# Nanobody design against an Asgard TIGR04076 family protein

The target was a TIGR04076 family protein from the Asgard group.

Target sequence: MNLRAKIKITVQKKFSSKDVLGHYFKFPSGKEMKDCLIIKEGQEFIVEDELTMPEGFCRWAWVDIYRDVAILTMGGDFASGDLAGLKYSACSDGLKPVVFKLERIEE

Starting nanobody, numbered sequentially along its chain: QVQLQESGGGLVQAGSSLRLACAATGSIPSFYEMGWYRQAPGKQRGMVAIIFDDGPAYYADSVKGRFTISRDNAKNTVYLQMNSLKPEDTATYYCHAVRISRSYNDRPFYNYWGQGTQVTVSS

Here is the predicted structure of the unmutated complex.
């Protein structure tokens, strides 16, 4: 029987450049780099069977987590026990990283 | 412009094998991931198998042990070897491909779909 898995993405934690460097990164203009403005901590997204990026999600973060989402959708696990069907993944922005909780949810 | 073209579908008896191929045409960078989806009439399209450009492959539970996905990166071609076919495998099979870009002058993620090839398995 084919199980139709959905993946829930939760914005688990956002980090600022101050979190990473101990001070805000400044552009040559003098403007400070803050945290990611595209998504908010606690925000949830649902990925359907076709592995389409959910509305409002970050296209760059999607590239970084796509493989993990695909593996979970296919019934794969990254760890056993209480972590089955779960993966904590992150975008590749080293100055403003965002950590995502990925959960396989059953229909 | 990237186009995906499937081939190898057909009508076969239960227990038979088929091999699908999907070739990409156009001026093409490497695909990060290629895969196969299927859709029976009245059903939602579902994942069958995916393979990443570094070799790892993943399968839906319903096809594990019977189907094998493979790819030829030089030709931007993906294959699906389907063994021990069942009537439940009857569907239109769609090729799928993903390209990623880390250039700020480009979109970071593209996906592409083929037009589909029919696989019909009679009992």
């Amino acid at each position: 029987m084919n199980l139709r898995a959905k993946i829930k993405i939760t914005v688990q934690k956002k980090f600022s450049s101050k979190d990473v460097l101990g001070h805000y990164f400044k552009f040559p203009s003098g403007k400070e780099m803050k945290d990611c403005l595209i998504i908010k901590e606690g925000q949830e997204f649902i990925v359907e069977d076709e592995l389409t990026m959910p509305e409002g999600f970050c296209r760059w973060a999607w590239v970084d987590i796509y493989r993990d989402v695909a593996i979970l959708t296919m019934g794969g696990d990254f760890a056993s026990g209480d972590l089955a069907g779960l993966k904590y993944s992150a975008c590749s922005d080293g100055l403003k990283p965002v950590v995502f909780k990925l959960e396989r949810i059953e229909e | 412009q990237v186009q995906l073209q499937e081939s190898g579908g057909g009508l076969v008896q239960a227990g038979s094998s088929l091999r699908l191929a999907c070739a990409a045409t156009g001026s093409i960078p490497s695909f990060y991931e290629m895969g196969w989806y299927r859709q029976a009439p009245g059903k939602q399209r579902g994942m069958v198998a995916i393979i990443f450009d570094d070799g790892p492959a993943y399968y839906a539970d319903s096809v594990k042990g019977r189907f094998t996905i493979s790819r030829d990166n030089a030709k931007n071609t993906v294959y699906l070897q389907m063994n021990s076919l069942k009537p439940e495998d009857t569907a239109t099979y769609y090729c799928h491909a993903v390209r990623i870009s880390r250039s700020y002058n480009d979109r970071p993620f593209y996906n592409y779909w083929g037009q589909g090839t029919q696989v019909t398995v009679s009992s």

All structures and effects on binding were predicted by computer rather than measured.

## The CDR loops and the target's helical face

Candidate 1 made the changes F52L, I100V, D106K and P108H to the starting nanobody, the first template. In CDR2, F52 had rested on target Y66 and R67. In CDR3, I100 had met target V63, P108 had met target R59 and W60, and D106 had lacked a steady partner. The candidate underperformed badly in silico. It had no reliable pose, so any role for the smaller hydrophobic side chains remained conjecture.

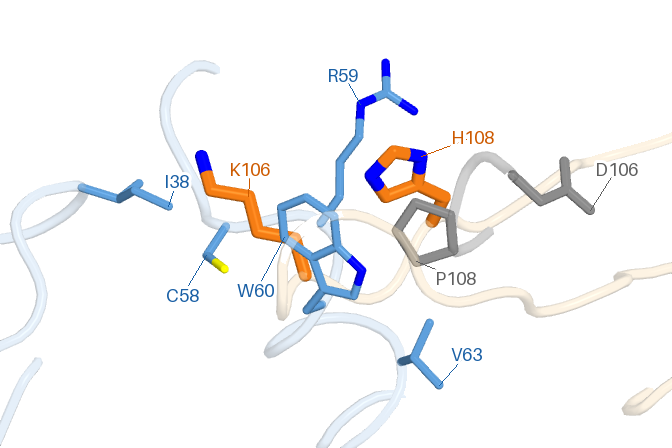
P108H and D106K overlaid on the template's pose near target R59, W60 and V63, with old side chains gray, new ones orange and target residues blue. Here and below, any dashes link polar atoms that lie close in one sampled model; the text follows the consensus of the predictions, so the two can differ.

Candidate 2 combined E33D, Y58D, R102S and P108S. E33 in CDR1 had hydrogen-bonded to target Y66, Y58 in CDR2 had covered target I71 and M74, and R102 had formed a salt bridge with target D64. It underperformed the template by a wide margin and could not be placed confidently. A carboxylate at 58 plausibly suited its nonpolar neighbours poorly.

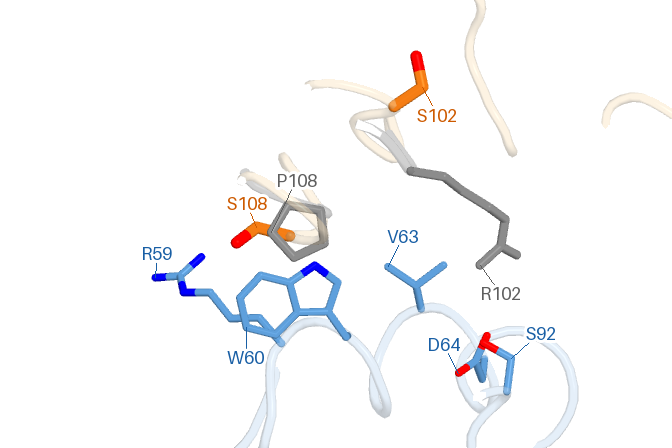
R102S and P108S overlaid on the template's pose near target R59, W60 and D64.

In candidate 3, D54T replaced the salt-bridge partner of target R67, and H96A shortened a residue that had grazed target Y66. The pair underperformed severely in silico, leaving the pose uncertain. Threonine cannot balance arginine's charge, which may have mattered, although H96A could also have contributed.

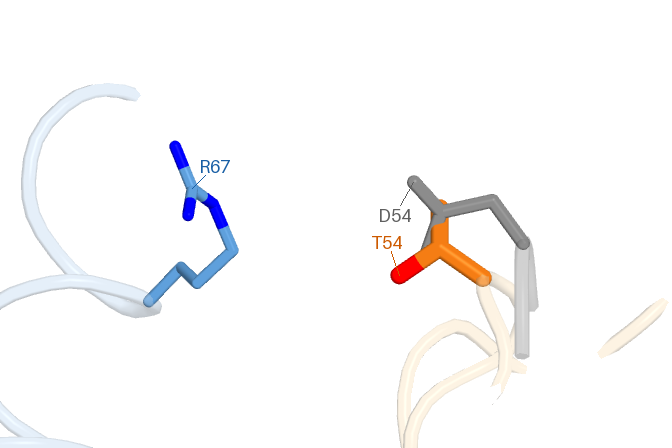
D54T beside target R67.

Candidate 4 carried F52S, Y58R, V98S and F109W. F52, V98 and F109 had all leaned on target Y66, with F109 also reaching target W62 and V63. It underperformed in silico, and no dependable pose emerged. The two serines probably offered too little nonpolar surface to the target's tyrosine ring.

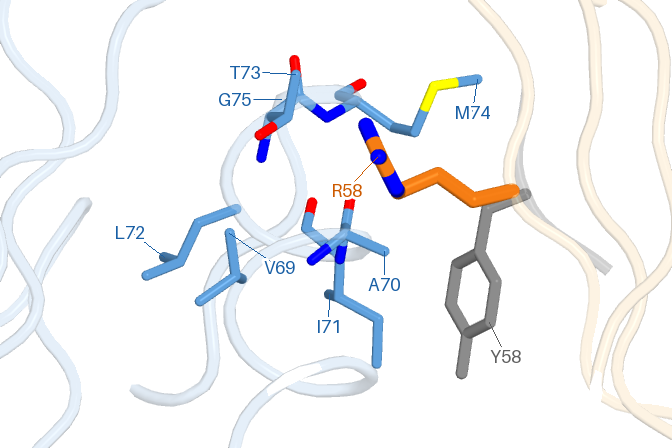
Y58R overlaid on the template's pose near target I71 and M74.

Candidate 5 paired E33Q with F109L, altering two neighbours of target Y66. The template outperformed it in silico. Q33 lost the hydrogen bond and only brushed target Y66 and A70, while L109 held target W62 and Y66 but not V63. Elsewhere, F52 reached target I71 and the D106 backbone bonded to target R59. Looser packing around target V63 and Y66 may have outweighed these gains.

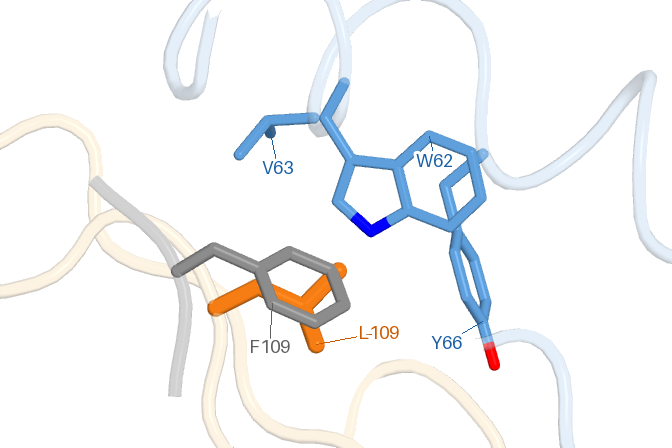
F109L beside target W62, V63 and Y66.

Candidate 6 changed three partners of target Y66 through E33V, F52Y and V98I, and the partner of target I71 and M74 through Y58H. It underperformed greatly in silico. With no trustworthy pose, contacts could not explain why.

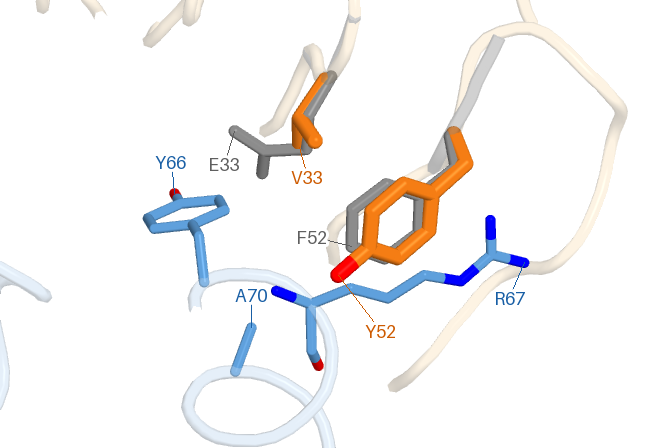
F52Y and E33V overlaid on the template's pose near target Y66, R67 and A70.

## CDR3 near target R59, and the neighbouring loops

Candidate 7 introduced P108Y and N111T. P108 had lain against target R59 and W60, whereas N111 had made no consistent contact. This candidate outperformed the starting design in silico and became the template. Y108 only skimmed target V63, and T111 remained unengaged. However, Y32 now packed against target R67, F52 against target I71 and R102 against target V63, which F109 released. Proline restricts the backbone, so its removal may have let CDR3 settle differently, though neither change was tested alone.

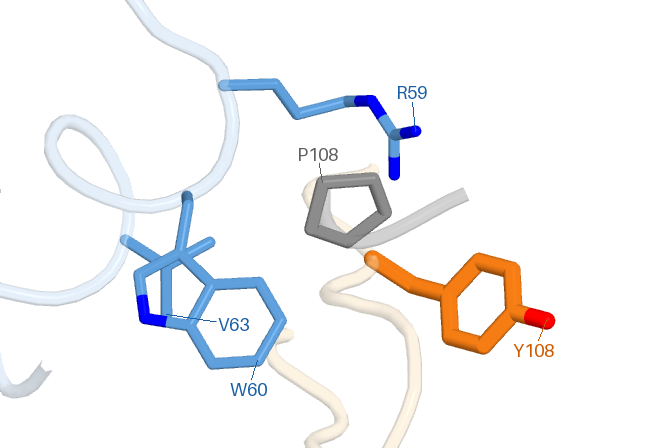
P108Y beside target R59, W60 and V63.

Candidate 8 applied Y32L and F52W to the new template, where Y32 had touched target Y66 and R67, and F52 had touched target R67 and I71. It underperformed heavily in silico and lacked a credible pose. Tryptophan may have been too bulky here, or leucine may have disturbed CDR1.

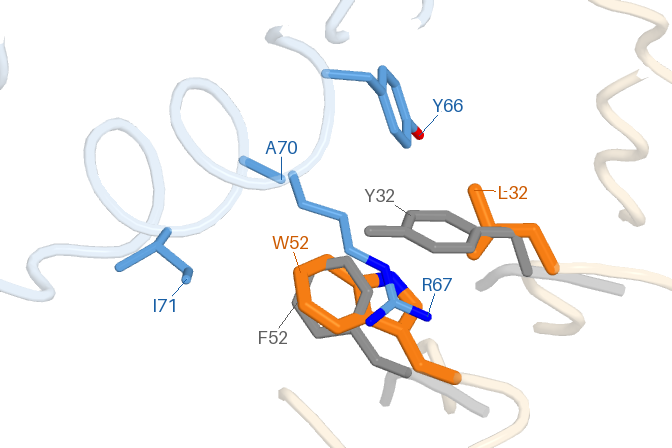
F52W and Y32L beside target Y66, R67 and I71.

Candidate 9 made R99S, at a position without a regular partner, and Y108S, at one that had grazed target V63. It roughly matched the template in silico and was not kept. S108 lightly touched target R59 and V63, and D106 lost a salt bridge to target R59. The ring at 108 thus seemed dispensable in this template.

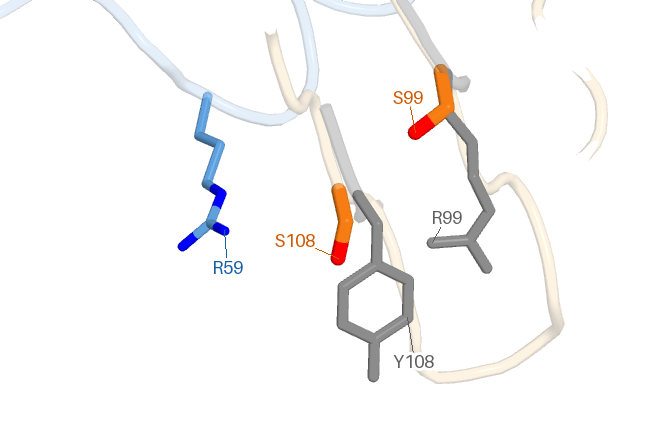
Y108S and R99S with target R59.

Candidate 10 comprised I50L, Y58K, S103N and F109Q. I50 and Y58 had together covered target A70, I71 and M74, S103 had brushed target W60, and F109 had met target W62 and Y66. The template far outperformed it in silico. Its pose was unresolved, but lysine and glutamine were probably too polar for these hydrophobic patches.

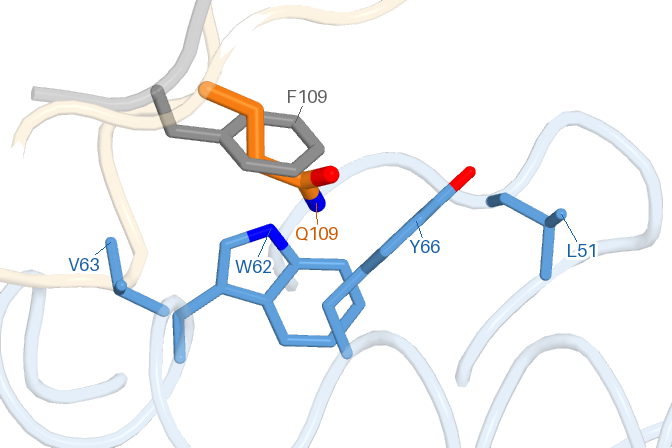
F109Q overlaid on the template's pose near target W62, V63 and Y66.

## Around target W60, D64 and R67

Candidate 11 brought together Y32D, E33R, F52Y and P56K. Y32, E33 and F52 had lined the site around target Y66 and R67, with P56 just reaching the arginine. It underperformed sharply in silico, without a convincing pose. New positive charges near target R67 were one possible cause.

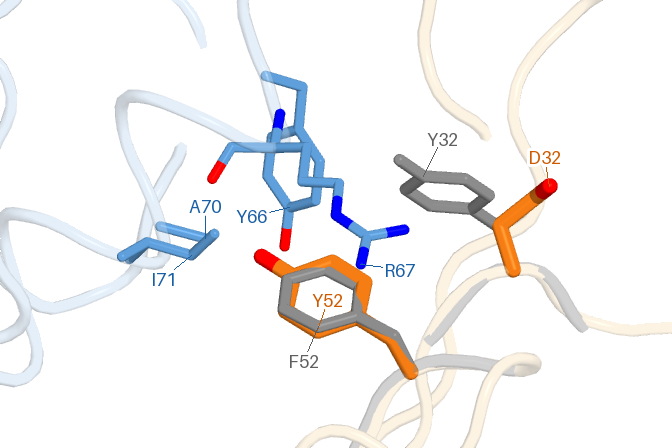
F52Y and Y32D overlaid on the template's pose near target Y66 and R67.

Candidate 12 contained D54Q, Y58N, S103N and Y104L. D54 had paired with target R67, Y58 had covered target I71 and M74, and the other two had skimmed target W60. In silico it underperformed by a large margin. No pose was secure, but losing both a complementary charge and an aromatic surface was a plausible explanation.

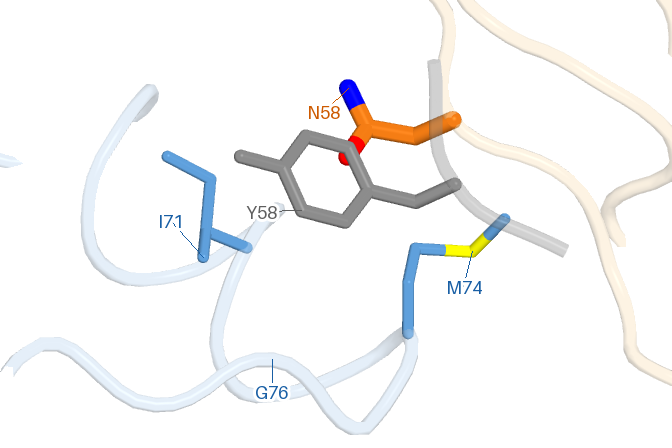
Y58N beside target I71 and M74.

Candidate 13 joined Y32E and F52W, both at partners of target R67, to R102H and R107W. R102 had engaged target V63 and D64, while R107 had lain across target W60 and V63 and hydrogen-bonded to target R59 and S92. The candidate underperformed severely in silico and could not be positioned reliably. Arginine offers both a flexible chain for packing and a polar tip, a combination the rigid rings may not have reproduced.

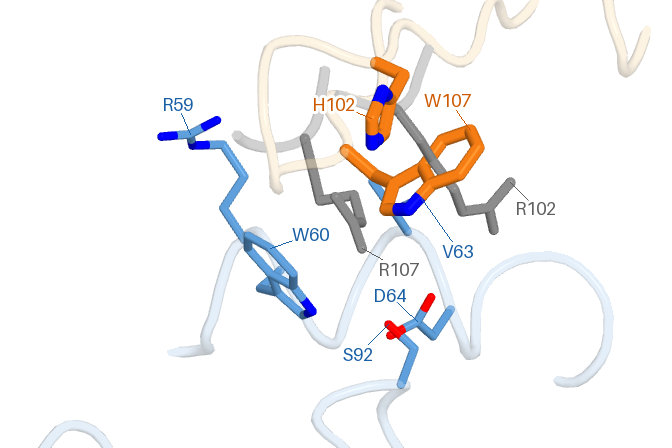
R107W and R102H overlaid on the template's pose near target W60, V63, D64 and S92.

Candidate 14 carried E33D, R102Y, S103D and N105R. E33 had bonded to target Y66 and R102 to target V63 and D64, while S103 and N105 had grazed target W60. It performed about level with the template in silico, and the template stayed. D33 kept the hydrogen bond and, like binder D53, gained a salt bridge to target R67. Y102 and D103 had no stable partners, and R105 only brushed target W60. Gains at target R67 may have offset the loss at target D64, or R102's bridge may have mattered little.

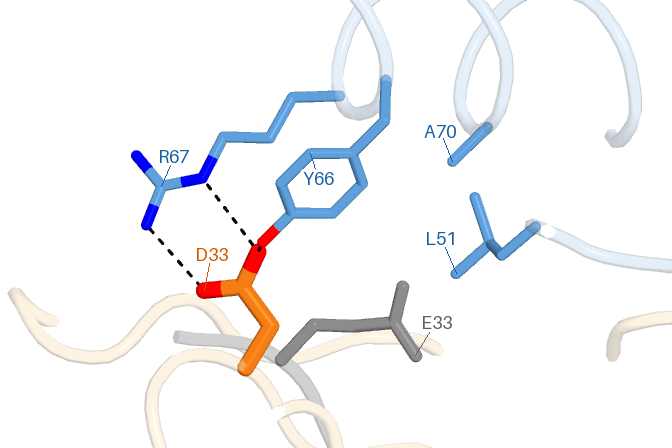
E33D beside target Y66, R67 and A70.

## The patch formed by target W62, V63 and Y66

Candidate 15 introduced E33G, N105D, F109L and Y110E. E33 had bonded to target Y66, N105 had skimmed target W60, F109 had met target W62 and Y66, and Y110 had lacked a steady partner. The candidate outperformed the template in silico and replaced it.

L109 now spanned target W62, V63 and Y66, while the other new residues made no lasting contact. Framework residues R45, M47 and A60 gained packing against target E50, A70 and M74, respectively, as Y32 and I50 loosened. Smaller side chains at 33 and 109 may have let the nanobody seat differently. F109L had also appeared in the underperforming candidate 5, so any benefit from it probably depended on context.

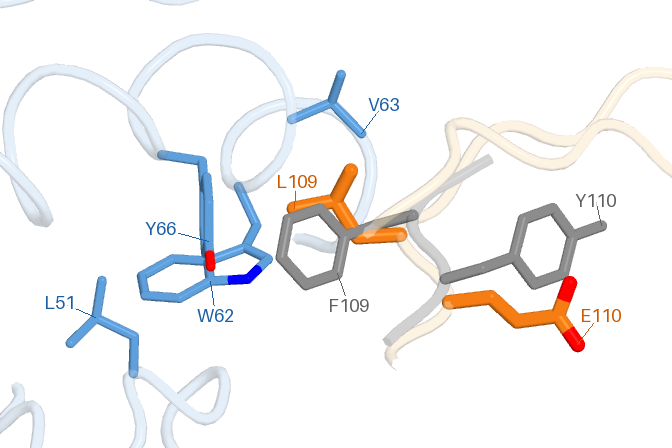
F109L and Y110E with target W62, V63 and Y66.

Candidate 16 added Y32L, Y59V, Y108F and L109V to this template. Y32 had brushed target Y66 and R67, Y59 had brushed target M74, Y108 had rested on target R59, and L109 had spanned the patch. It underperformed badly in silico. F108 and V109 kept the same partners, so the contacts explained little, although A60 gave way to Y58 at target M74. Valine may have filled the patch less completely.

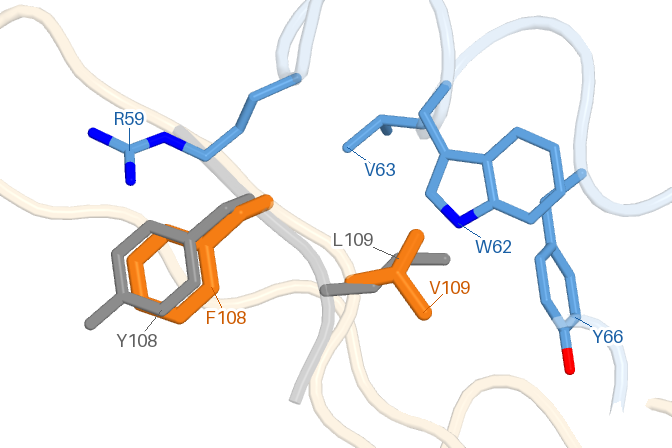
L109V and Y108F beside target R59, W62, V63 and Y66.

Candidate 17 made F52L and D54N, replacing the ring against target Y66 and R67 and the charge paired with that arginine. The template outperformed it in silico. L52 retained both partners, but neutral N54 lost the salt bridge, and the framework packing gained in candidate 15 disappeared. The missing charge was a likely contributor, consistent with candidates 3 and 12.

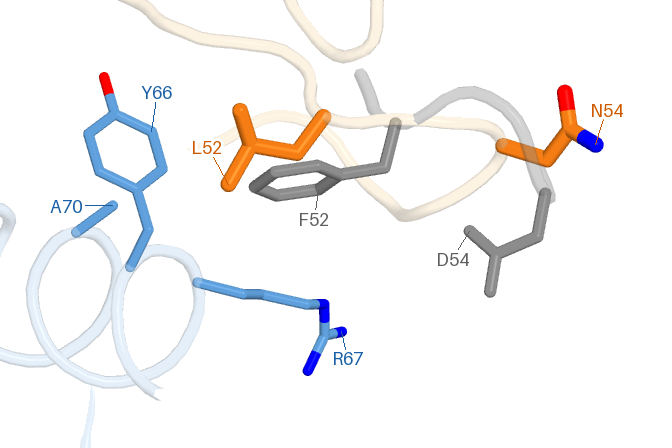
F52L and D54N beside target Y66 and R67.

Candidate 18 combined F52L, Y104G, Y108H and L109F. Y104 had been unengaged, F52 had met target Y66 and R67, and Y108 and L109 had covered target R59 and the patch. It underperformed greatly in silico. H108 and F109 preserved their positions' contacts, but L52 lost target Y66, and binder A60 and D61 lost packing and a backbone hydrogen bond at target M74. The bulkier residue at 109 might have shifted the framework.

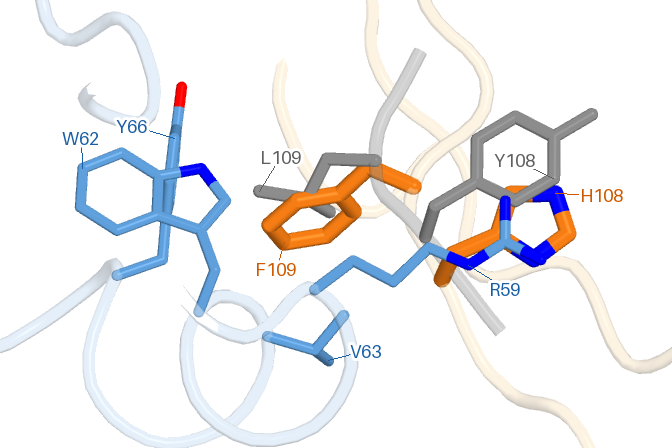
L109F and Y108H beside target R59, W62, V63 and Y66.

Candidate 19 consisted of I50L, R102Y, Y108R and L109I. I50 had grazed target Y66 and M74, R102 no longer had a steady partner, and Y108 and L109 had met target R59 and the patch. In silico, it underperformed. R108 and I109 kept those partners and L50 skimmed target L51 and A70, but framework Y37 lost its hydrogen bond to the target E50 backbone, and A60 left target M74. Like charges at binder R108 and target R59, or isoleucine's different branching, may have unsettled the fit.

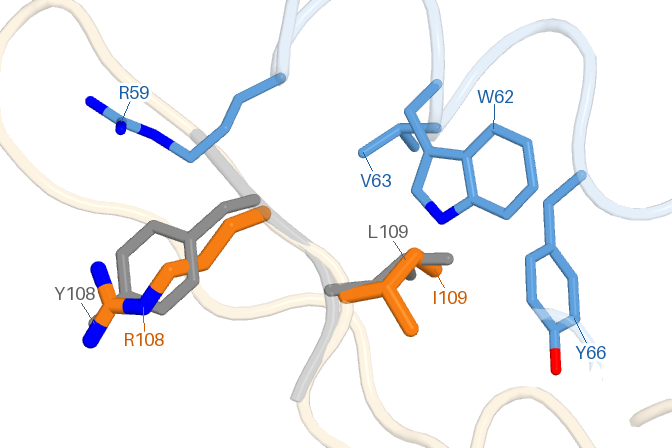
L109I and Y108R beside target R59, W62, V63 and Y66.

## The whole interface

Candidate 15 was the best design overall, carrying E33G, N105D, P108Y, F109L, Y110E and N111T. It far outperformed the starting nanobody in silico, and its interface was predicted with moderate confidence.

Final sequence: QVQLQESGGGLVQAGSSLRLACAATGSIPSFYGMGWYRQAPGKQRGMVAIIFDDGPAYYADSVKGRFTISRDNAKNTVYLQMNSLKPEDTATYYCHAVRISRSYDDRYLETYWGQGTQVTVSS

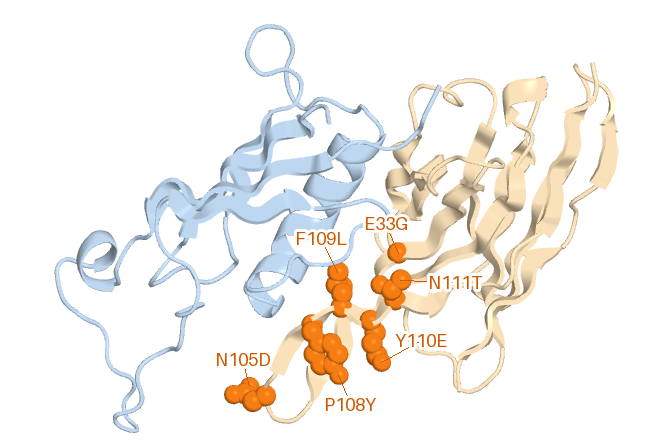
The final complex, with the target pale blue, the binder pale orange and side chains that differ from the start as orange spheres.

Because changes always came in groups, preferences at single positions remained inferences. The predictions favored hydrophobic cover for target W62, V63 and Y66, supplied by binder F52, V98, I100 and L109, with that leucine accompanied by glycine at 33. They also favored tyrosine at 58 against target I71. Complementary charges bordered this core: D54 faced target R67, D106 faced target R59 and R107 faced target D64. Framework Y37 and R45 held target E50, and M47, A60 and D61 held target M74, though none of these was varied.

The predictions tolerated some variation at binder positions 99, 102, 105 and 108. They disfavored combinations that removed the charge at 54, replaced F52 or Y58, made 109 polar, or exchanged L109 for a β-branched or aromatic residue.